# Refining a Minibinder Against a Fish Galectin, Variant by Variant

The target was a galectin from a teleost fish, possibly one domain of a longer protein. Galectins are best known for binding sugars that contain galactose.

Target sequence: MSDSTPRSEKDYVGQIKGGMRPAMRIIVMGIIHKQPRSMLVTVSCPPREGDEEQEGDVGLQLTIKFPERAVIRNYRLNGKWGTEESNLSFFPFAAGESFKMEIVCEHQQFRILVDGQPLCGFTHRVTQLASLTSLRVGGDLQLTKVA

The binder was a 94-residue minibinder, and its starting sequence served as the first template.

Starting design: QERAIIEFKLSPRARSALNAARELVRSGNVSVFSVPLDSALRDFLLSEEAERRSVANEGGDTIYIYFEVREKNYRIEAVRDGDGYKVISLVEVN

In silico complex, binder last:
Amino acid sequence: MSDSTPRSEKDYVGQIKGGMRPAMRIIVMGIIHKQPRSMLVTVSCPPREGDEEQEGDVGLQLTIKFPERAVIRNYRLNGKWGTEESNLSFFPFAAGESFKMEIVCEHQQFRILVDGQPLCGFTHRVTQLASLTSLRVGGDLQLTKVA
Amino acid sequence: QERAIIEFKLSPRARSALNAARELVRSGNVSVFSVPLDSALRDFLLSEEAERRSVANEGGDTIYIYFEVREKNYRIEAVRDGDGYKVISLVEVN
């Protein structure tokens, strides 16, 4: 087994300069582990200074569950999660394979593409898009690019 | 569509691995580079931008550092060597 210790103890955390706005996209590329369980991609507001234990709003959280072949979308506003959206017509991820995910910010929604194929959308509930200045990527992958 | 500008902060270990690659660039000892060291790649590696625009993967004794220069993607592989890191390769990926 070529399992190395995964980076599960630390997520990749980056700052989105200027936050999100319509006509902007985030590109996430990585190599999925050979026996993956989950991957998480979160676009959010950072914790406010002095409130590091208080979680900020989440504009989009993508939870990929590999054994279940599920892609779950949600948001968090004022400390409360919304209703999960999980409808999906295809599961584009495979163990041990690379992927390219695009998170496209449109006026009314995030639109998600994987390897160039439209996967799903998610209507904005956190509408102050410029406040979404944090990107977190975690789980069973080797992250190779974020731009 | 406009690409977002995402900035990271490298861990001390990842910065040490990047610095090992910078020393190879400065000394001209680039035998482990599988690509030519053109001016764009050289300037990026020696700049502070390399620290903000690189993604590091740390597993055990090995660190991989990924970055983009002029629409080409690169990977540095470095392994722990005493108190620092030894660069094993710099390659173009994708």

The site was built mostly from target strands. It combined greasy or small residues (I16, M24, I26, I27, L135, V146, A147) with basic ones (K10, K17, R21, R25, K145), and Y12, Q142 and L143 lined one side. The binder's first loop, residues 1 to 8, ran along much of this surface. Its backbone hydrogen-bonded to target residues Q15, K17, A23 and R25, while strand residues V55, N57, Y66, E68 and N73 covered the region around Y12 and Q142 to K145.

Every structure and every outcome described here was computed, not measured in a laboratory. In each round, a variant of the template was compared with the template itself, and it became the new template only if it was predicted to bind better.

## 1. Q1→E + E2→D + F8→R

All three substitutions fell in the first loop. Q1 had only grazed the target's A23 and R25. E2 formed a salt bridge with R21 and backbone hydrogen bonds with A23 and R25, and F8 lay against Y12, V13, G14 and V146.

The modelled interaction was essentially unchanged, so the template stayed as it was. E1 gained a salt bridge with R25, and D2 kept all of E2's polar contacts. R8, however, kept only Y12, and N57 lost its hydrogen bond to Y12. Gains and losses may simply have offset each other.

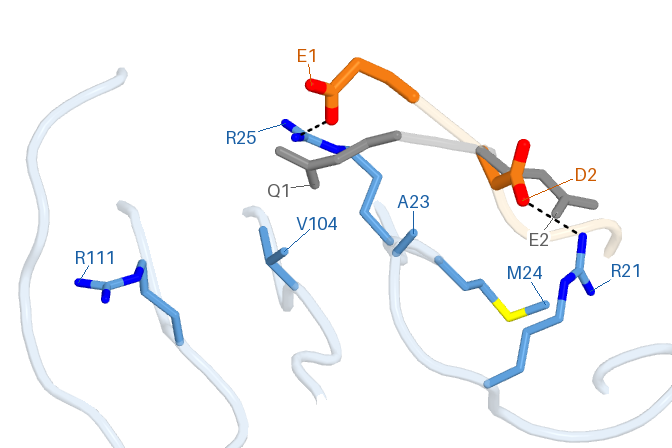
Close-up of Q1→E and E2→D near target residues R21, A23, M24, R25, V104 and R111, with the old side chains gray, the new ones orange and the target's residues blue. Only one of the repeated predictions is pictured each time, with dashes for its possible hydrogen bonds; some don't hold up in repeat predictions, and the text doesn't count them.

## 2. A4→W + I6→V + Y64→S

A4 sat on the target's M24 and I26, and its backbone hydrogen-bonded to R25. I6 was buried among G14, I16, L135, V146 and A147, while strand residue Y64 lightly brushed Q142.

This variant was predicted to weaken binding severely, and the template was kept. The binder shifted on the target. W4 now touched only A147, and E2 lost its salt bridge and both backbone hydrogen bonds. The likeliest reason is size: tryptophan is far bulkier than alanine, and the small gap at position 4 may not have held it.

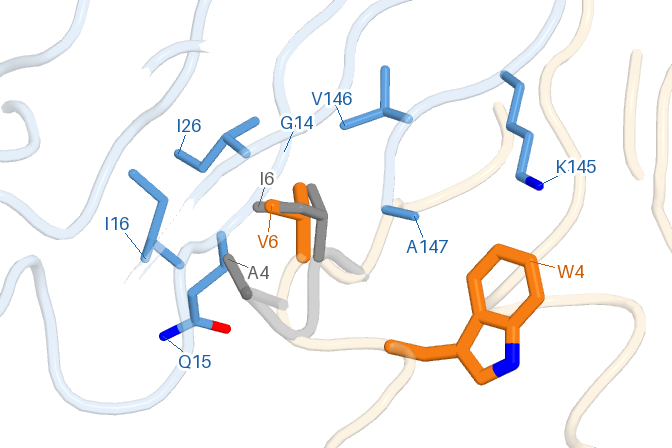
Close-up of A4→W and I6→V near target residues G14, Q15, I16, I26, K145, V146 and A147.

## 3. E2→R + R3→H + A4→I

Three neighbors in the first loop changed together. E2 and A4 had the contacts already described. R3 lay against the target's R25 and I27, with its positive charge uncomfortably near K145.

The modelled interaction became much weaker, and the template did not change. R2 made only light contact with P22, A23 and M24, H3 lost the target altogether, and I4 reached I16, M24 and A147 but gave up its backbone hydrogen bond. Arginine at position 2 probably suffered from facing R21, a residue of the same charge.

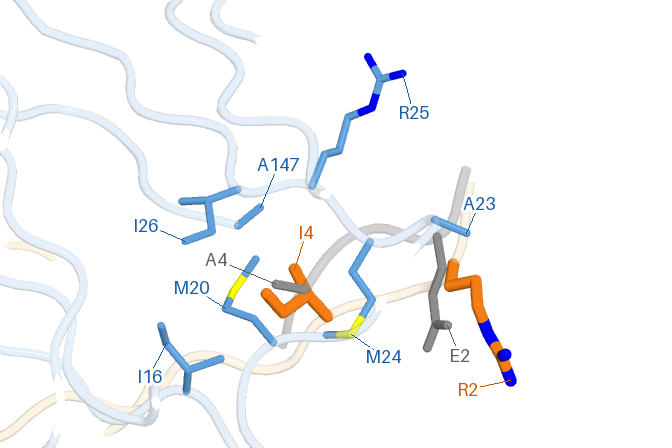
Close-up of E2→R and A4→I near target residues I16, M20, A23, M24, R25, I26 and A147.

## 4. E7→K + V55→L + Y66→H

E7 paired its backbone with the target's Q15 and its acidic side chain with K17. On the strands, V55 packed against Y12 and L143, and Y66 hydrogen-bonded to Q142 while resting on T144.

Binding was predicted to weaken greatly, so the template carried on unaltered. K7 kept the backbone hydrogen bond but set its positive charge near K17. L55 traded Y12 for K145 and V146, and H66 lost Q142. Replacing attraction with repulsion at K17 is a plausible cause, though the three substitutions were not tested apart.

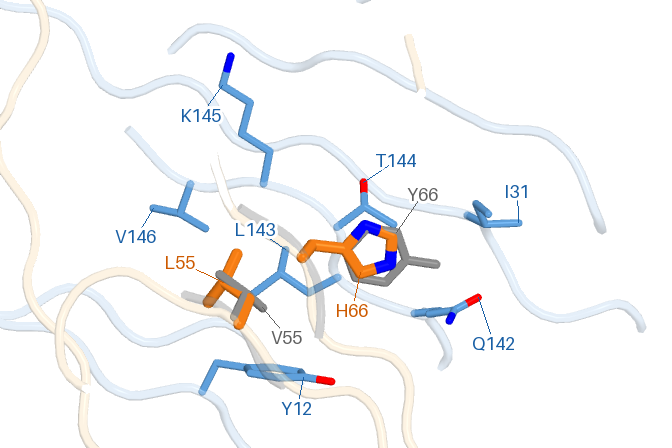
Close-up of V55→L and Y66→H near target residues Y12, I31, Q142, L143, T144, K145 and V146.

## 5. E2→R + E68→S + N73→A

These substitutions touched three polar contacts: E2's salt bridge with the target's R21, E68's salt bridge with K145, and N73's hydrogen bond to K145.

The modelled interaction again weakened by a large margin, and the template was retained. R2 kept its backbone hydrogen bonds to A23 and R25 but not the salt bridge. S68 scarcely met K145, and A73 no longer reached the target. The shared loss was polar pairing with basic target residues, which probably mattered here.

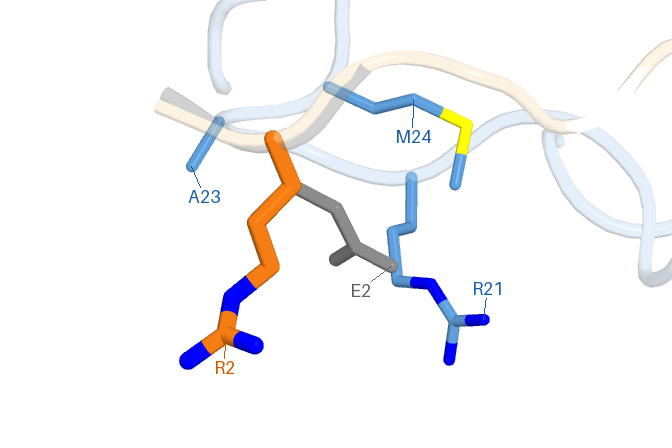
Close-up of E2→R near target residues R21, A23 and M24.

## 6. A56→D + N57→K + Y64→P

A56 only skimmed the target's Y12, and Y64 did the same with Q142. N57 did far more: its side chain hydrogen-bonded to Y12 and to the backbone of L143, and it also packed against Q142.

The variant was predicted to bind far more weakly, leaving the template in place. Its placement on the target could not be modelled reliably, so its new contacts cannot be read. One possible reason is the proline, which generally fits poorly within a strand.

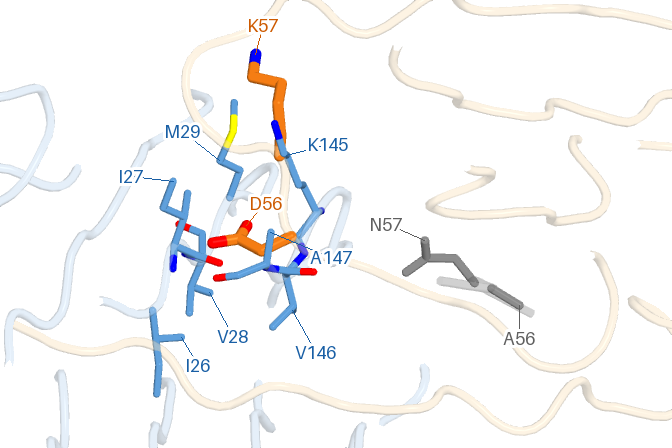
Close-up of A56→D and N57→K, with the variant laid onto the earlier design's pose, near target residues I26, I27, V28, M29, K145, V146 and A147.

## 7. E2→P + R3→M + E7→I

Two acids and a base in the first loop were replaced. E2 and E7 had formed salt bridges with the target's R21 and K17, and R3 had rested on R25 and I27.

A steep loss of modelled binding strength followed, and the template stood. P2 kept one backbone hydrogen bond, to R25, and lost the one to A23. M3 added A147 to its contacts, and I7 still lay against K17. Both salt bridges were gone, and the extra greasy contact apparently did not make up for them.

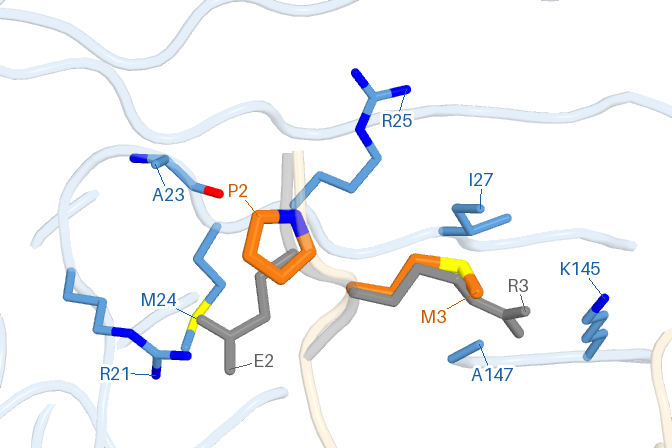
Close-up of E2→P and R3→M near target residues R21, A23, M24, R25, I27, K145 and A147.

## 8. Q1→S + A14→E

Q1 only grazed the target's A23 and R25. A14, on the binder's first helix, had no lasting contact with the target.

This variant was predicted to strengthen binding, and S1 and E14 both entered the template. S1 settled against A23, while E14 formed a salt bridge with K10. An acid near a basic target residue is a reasonable explanation, but the two substitutions came together, so neither can claim the gain.

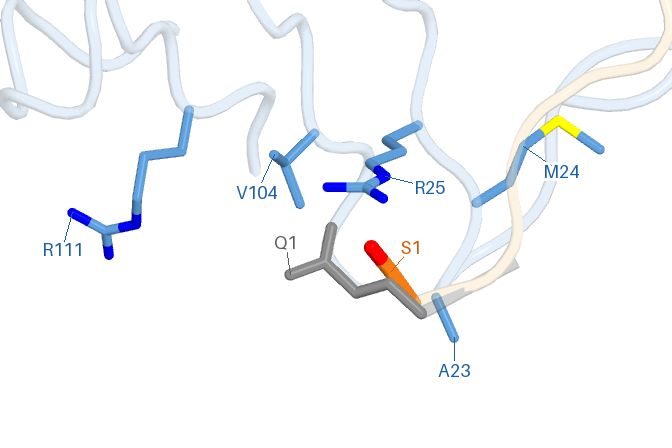
Close-up of Q1→S near target residues A23, M24, R25, V104 and R111.

## 9. I6→V + G59→V + I88→K

In the current template, I6 packed against the target's G14, I16, I26, L135 and V146. G59 just touched R7, and I88 stayed clear of the target.

The modelled interaction got stronger, so V6, V59 and K88 joined S1 and E14 in the template. The contacts do not explain this. V6 kept only G14 and V146, V59 made faint contact with T5 and Q142, and K88 still met nothing on the target. The smaller valine may have fitted with less strain, but the same substitution had also appeared in the second variant, which did badly alongside A4→W.

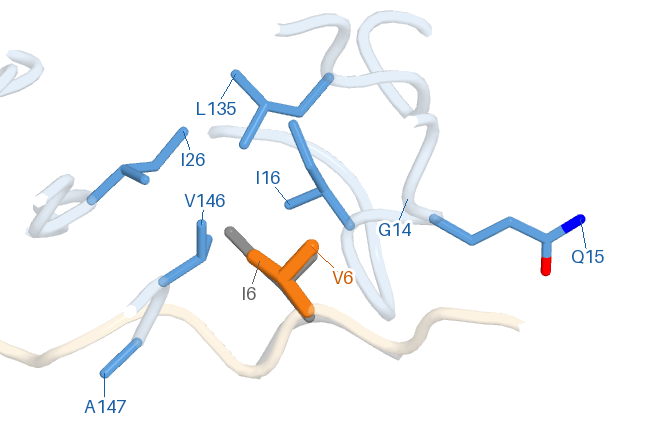
Close-up of I6→V near target residues G14, Q15, I16, I26, L135, V146 and A147.

## 10. N57→D + E68→K

N57 still held the target's Y12 and the backbone of L143 through hydrogen bonds, and E68 formed a salt bridge with K145.

Predicted binding fell sharply, and the template was left alone. D57 kept its hydrogen bond to Y12 but lost the one to L143, along with its packing on Q142. K68 placed a second positive charge beside K145, and that repulsion probably contributed.

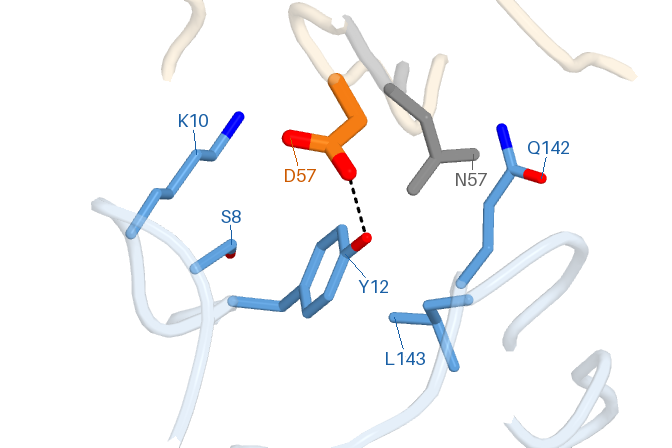
Close-up of N57→D near target residues S8, K10, Y12, Q142 and L143.

## 11. A4→Q + E68→L

A4 packed against the target's M24 and I26 and hydrogen-bonded through its backbone to R25. E68 again supplied the salt bridge with K145.

The variant was modelled as a much weaker binder, so neither substitution was kept. Q4 had little more than a light touch on A147, and L68 was almost out of contact with K145. Y66 gained a hydrogen bond to Q142, but N73 lost its own to K145. A longer, polar side chain probably suited the small, greasy spot at position 4 poorly, and leucine could not replace the lost charge at 68.

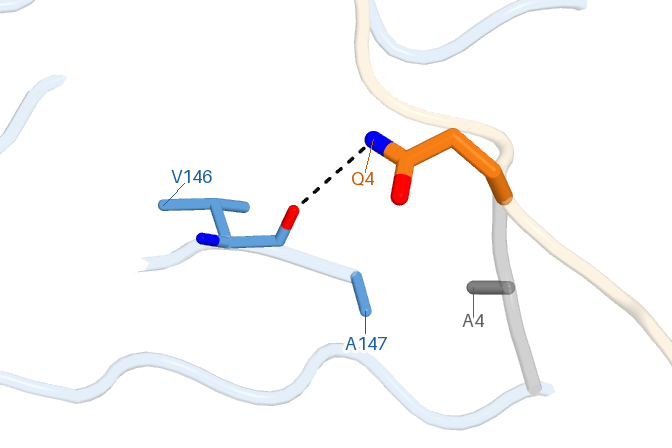
Close-up of A4→Q, with the old binder laid onto the new pose, near target residues V146 and A147.

## 12. E2→A + E14→M + Y66→S

E2 had its salt bridge with the target's R21, E14 now lay only loosely near K10, and Y66 rested on T144.

Binding was predicted to weaken by a wide margin, and the template remained. A2 kept both backbone hydrogen bonds but had no charge to offer R21. M14 lost the target, S66 still met T144, and S1 gained a hydrogen bond to R25. The missing acid at position 2 is a likely contributor, since the backbone contacts there survived.

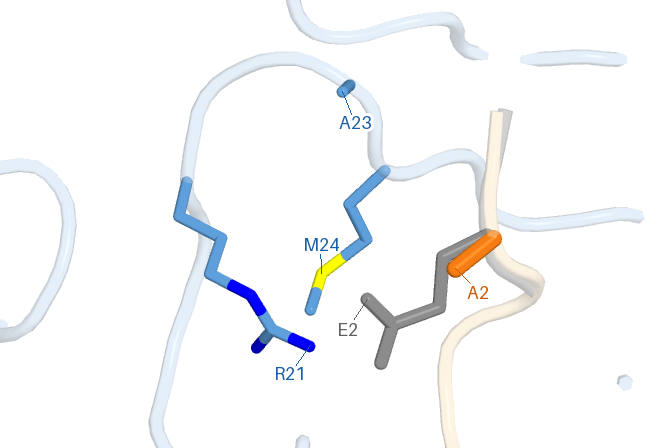
Close-up of E2→A near target residues R21, A23 and M24.

## 13. E2→G + V55→W

Here the acid facing the target's R21 was removed, and V55, which packed against Y12 and L143, was replaced by a large aromatic residue.

The modelled interaction weakened heavily, and the template was not updated. G2 kept just one backbone hydrogen bond, to R25. W55 covered more of the target, adding T144 and K145, yet S1 came away from A23 and N57 from Q142. The wider aromatic contact seemingly could not repay what was lost elsewhere.

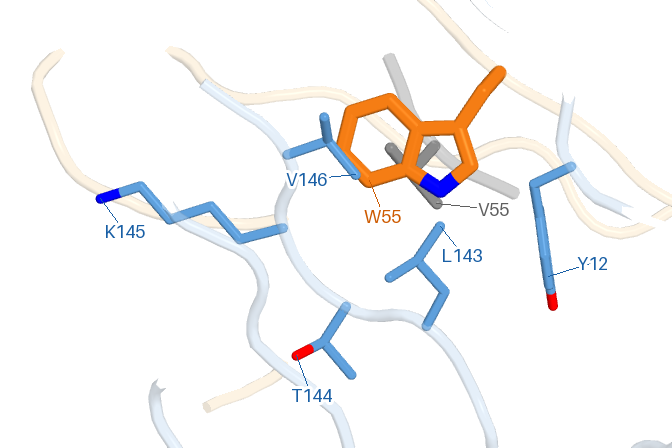
Close-up of V55→W near target residues Y12, L143, T144, K145 and V146.

## 14. R3→H + V55→P

In this template R3 lay against the target's I27 and A147, still close to the like-charged K145. V55 kept its place on Y12 and L143.

A large drop in predicted binding resulted, and both substitutions were dropped. H3 packed on R25 and I27. P55 held L143 and met K145 but lost Y12, and N73's hydrogen bond to K145 disappeared. Proline is rigid and often disrupts strands, which may be why position 55 tolerated it poorly.

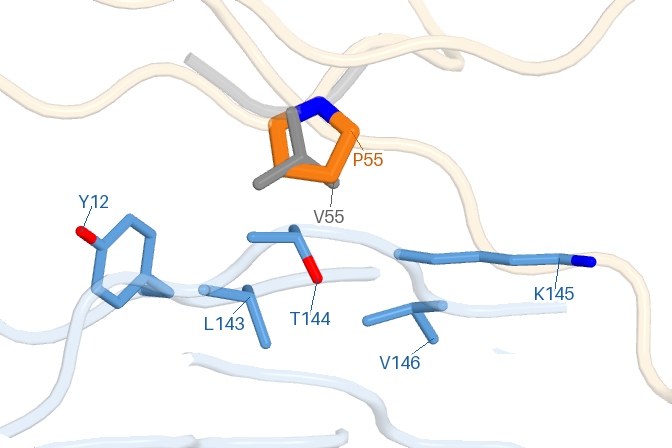
Close-up of V55→P near target residues Y12, L143, T144, K145 and V146.

## 15. S1→Q + V6→I

Both substitutions restored the starting design's residues while the rest of the template stayed. S1 had been resting on the target's A23, and V6 on G14 and V146.

The variant was predicted to bind less well, by a clear but not extreme margin, and S1 and V6 were kept. Q1 moved to V104. I6 regained I16, I26 and L135, so this position touched more of the target in a weaker design. The contacts alone do not account for that.

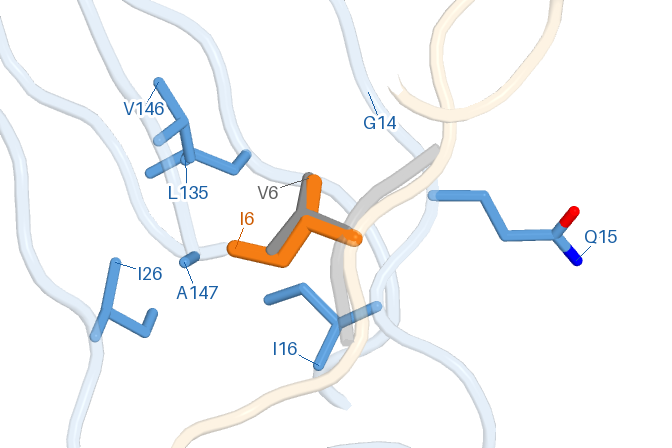
Close-up of V6→I near target residues G14, Q15, I16, I26, L135, V146 and A147.

## 16. V6→Q + V55→Y + E68→Q

Two greasy contacts and one charged one changed at once: V6 on the target's G14 and V146, V55 on Y12 and L143, and E68 with K145.

The modelled interaction collapsed to a far weaker one, and the template was unchanged. No trustworthy placement of the variant emerged, so its contacts cannot be interpreted. Putting polar glutamine where valine had met V146 may have hurt, but the other two substitutions could equally be involved.

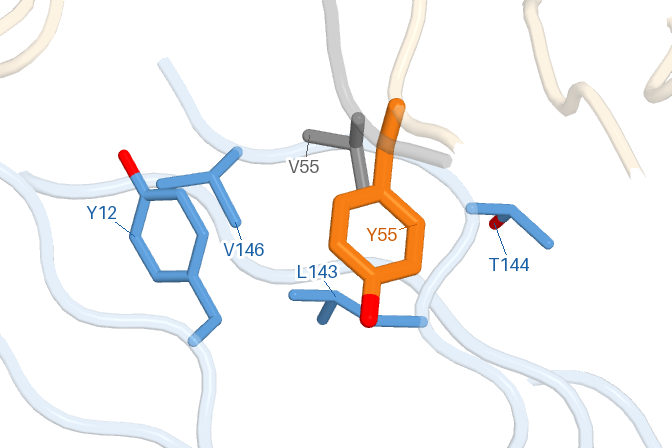
Close-up of V55→Y near target residues Y12, L143, T144 and V146.

## 17. I5→V + N57→S + E68→Q

I5 hydrogen-bonded through its backbone to the target's K17 and packed on it. N57 and E68 had their usual partners: Y12, Q142 and L143 for the first, K145 for the second.

Binding was predicted to weaken, though less drastically than in many earlier variants, and the template held. V5 kept every contact of I5. S57 hydrogen-bonded to Q142 instead of Y12 and L143, and Q68 barely met K145. Neutral glutamine cannot form a salt bridge, which probably explains part of the loss.

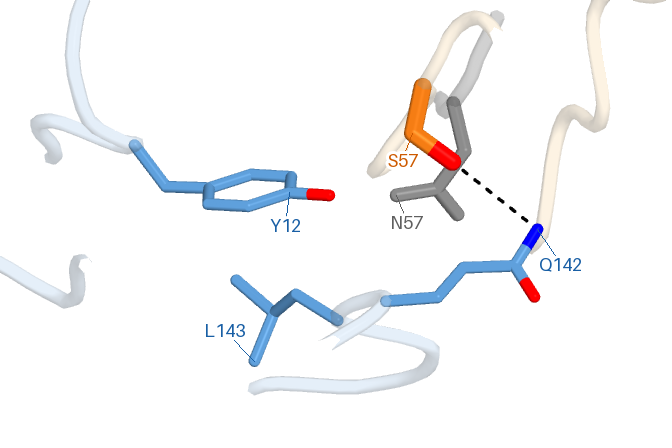
Close-up of N57→S near target residues Y12, Q142 and L143.

## 18. S1→N + E14→K

S1 rested on the target's A23, and E14 lay loosely near K10.

The predicted strength hardly moved, so S1 and E14 stayed. N1 touched both A23 and R25, while K14 turned to form a salt bridge with E9 of the binder itself. The light contact between E14 and K10 was therefore probably not essential in this template.

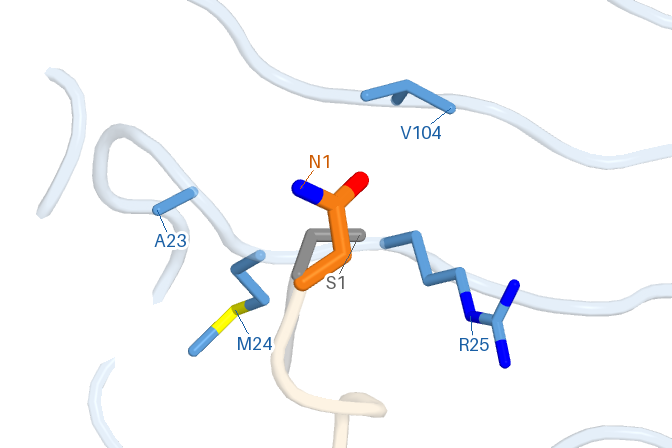
Close-up of S1→N near target residues A23, M24, R25 and V104.

## The final design

The best design overall was the template reached with the ninth variant. It differed from the start by Q1→S, I6→V, A14→E, G59→V and I88→K, and was predicted to bind more strongly than the starting design.

Final design: SERAIVEFKLSPRERSALNAARELVRSGNVSVFSVPLDSALRDFLLSEEAERRSVANEVGDTIYIYFEVREKNYRIEAVRDGDGYKVKSLVEVN

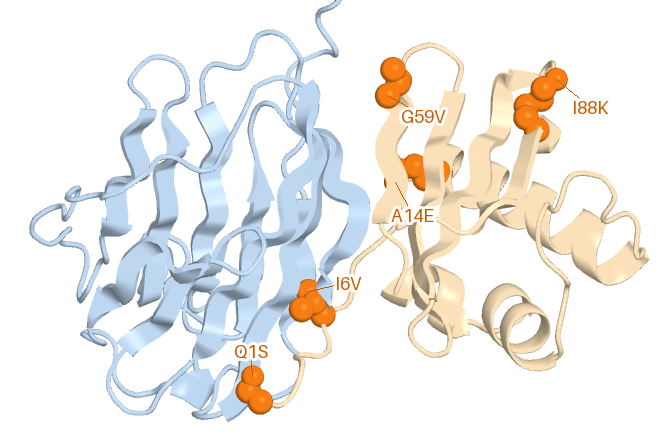
The whole final complex, with the target pale blue, the binder pale orange and the side chains that differ from the start shown as orange spheres.

## What this target wants from a binder

The predictions favor acids opposite the target's basic residues. At position 2, aspartate held its level alongside two other substitutions, whereas arginine, proline, alanine and glycine all appeared in much weaker variants. Position 68 told a similar story: serine, lysine, leucine and glutamine each accompanied a loss of E68's salt bridge or an unreadable pose. E7, facing K17, also looked worth keeping. All these substitutions came in combinations, so the evidence is consistent rather than conclusive.

Position 4 appears to want a small, nonpolar side chain, since tryptophan, isoleucine and glutamine all accompanied large losses. Position 6 favored a modest greasy residue. Valine was part of the best design, but its benefit was never isolated, and restoring isoleucine showed that more contact need not mean stronger predicted binding.

On the strands, the predictions favor V55 against Y12 and L143; leucine, tryptophan, proline and tyrosine all appeared in much weaker variants. They also favor N57, whose side chain bonded to both Y12 and the backbone of L143, a pairing that neither aspartate nor serine reproduced. Positions 1 and 14 were more forgiving.

What to avoid, then, is positive charge near R21, K17 or K145, bulk at position 4, and the trading of well-placed polar contacts for extra greasy surface.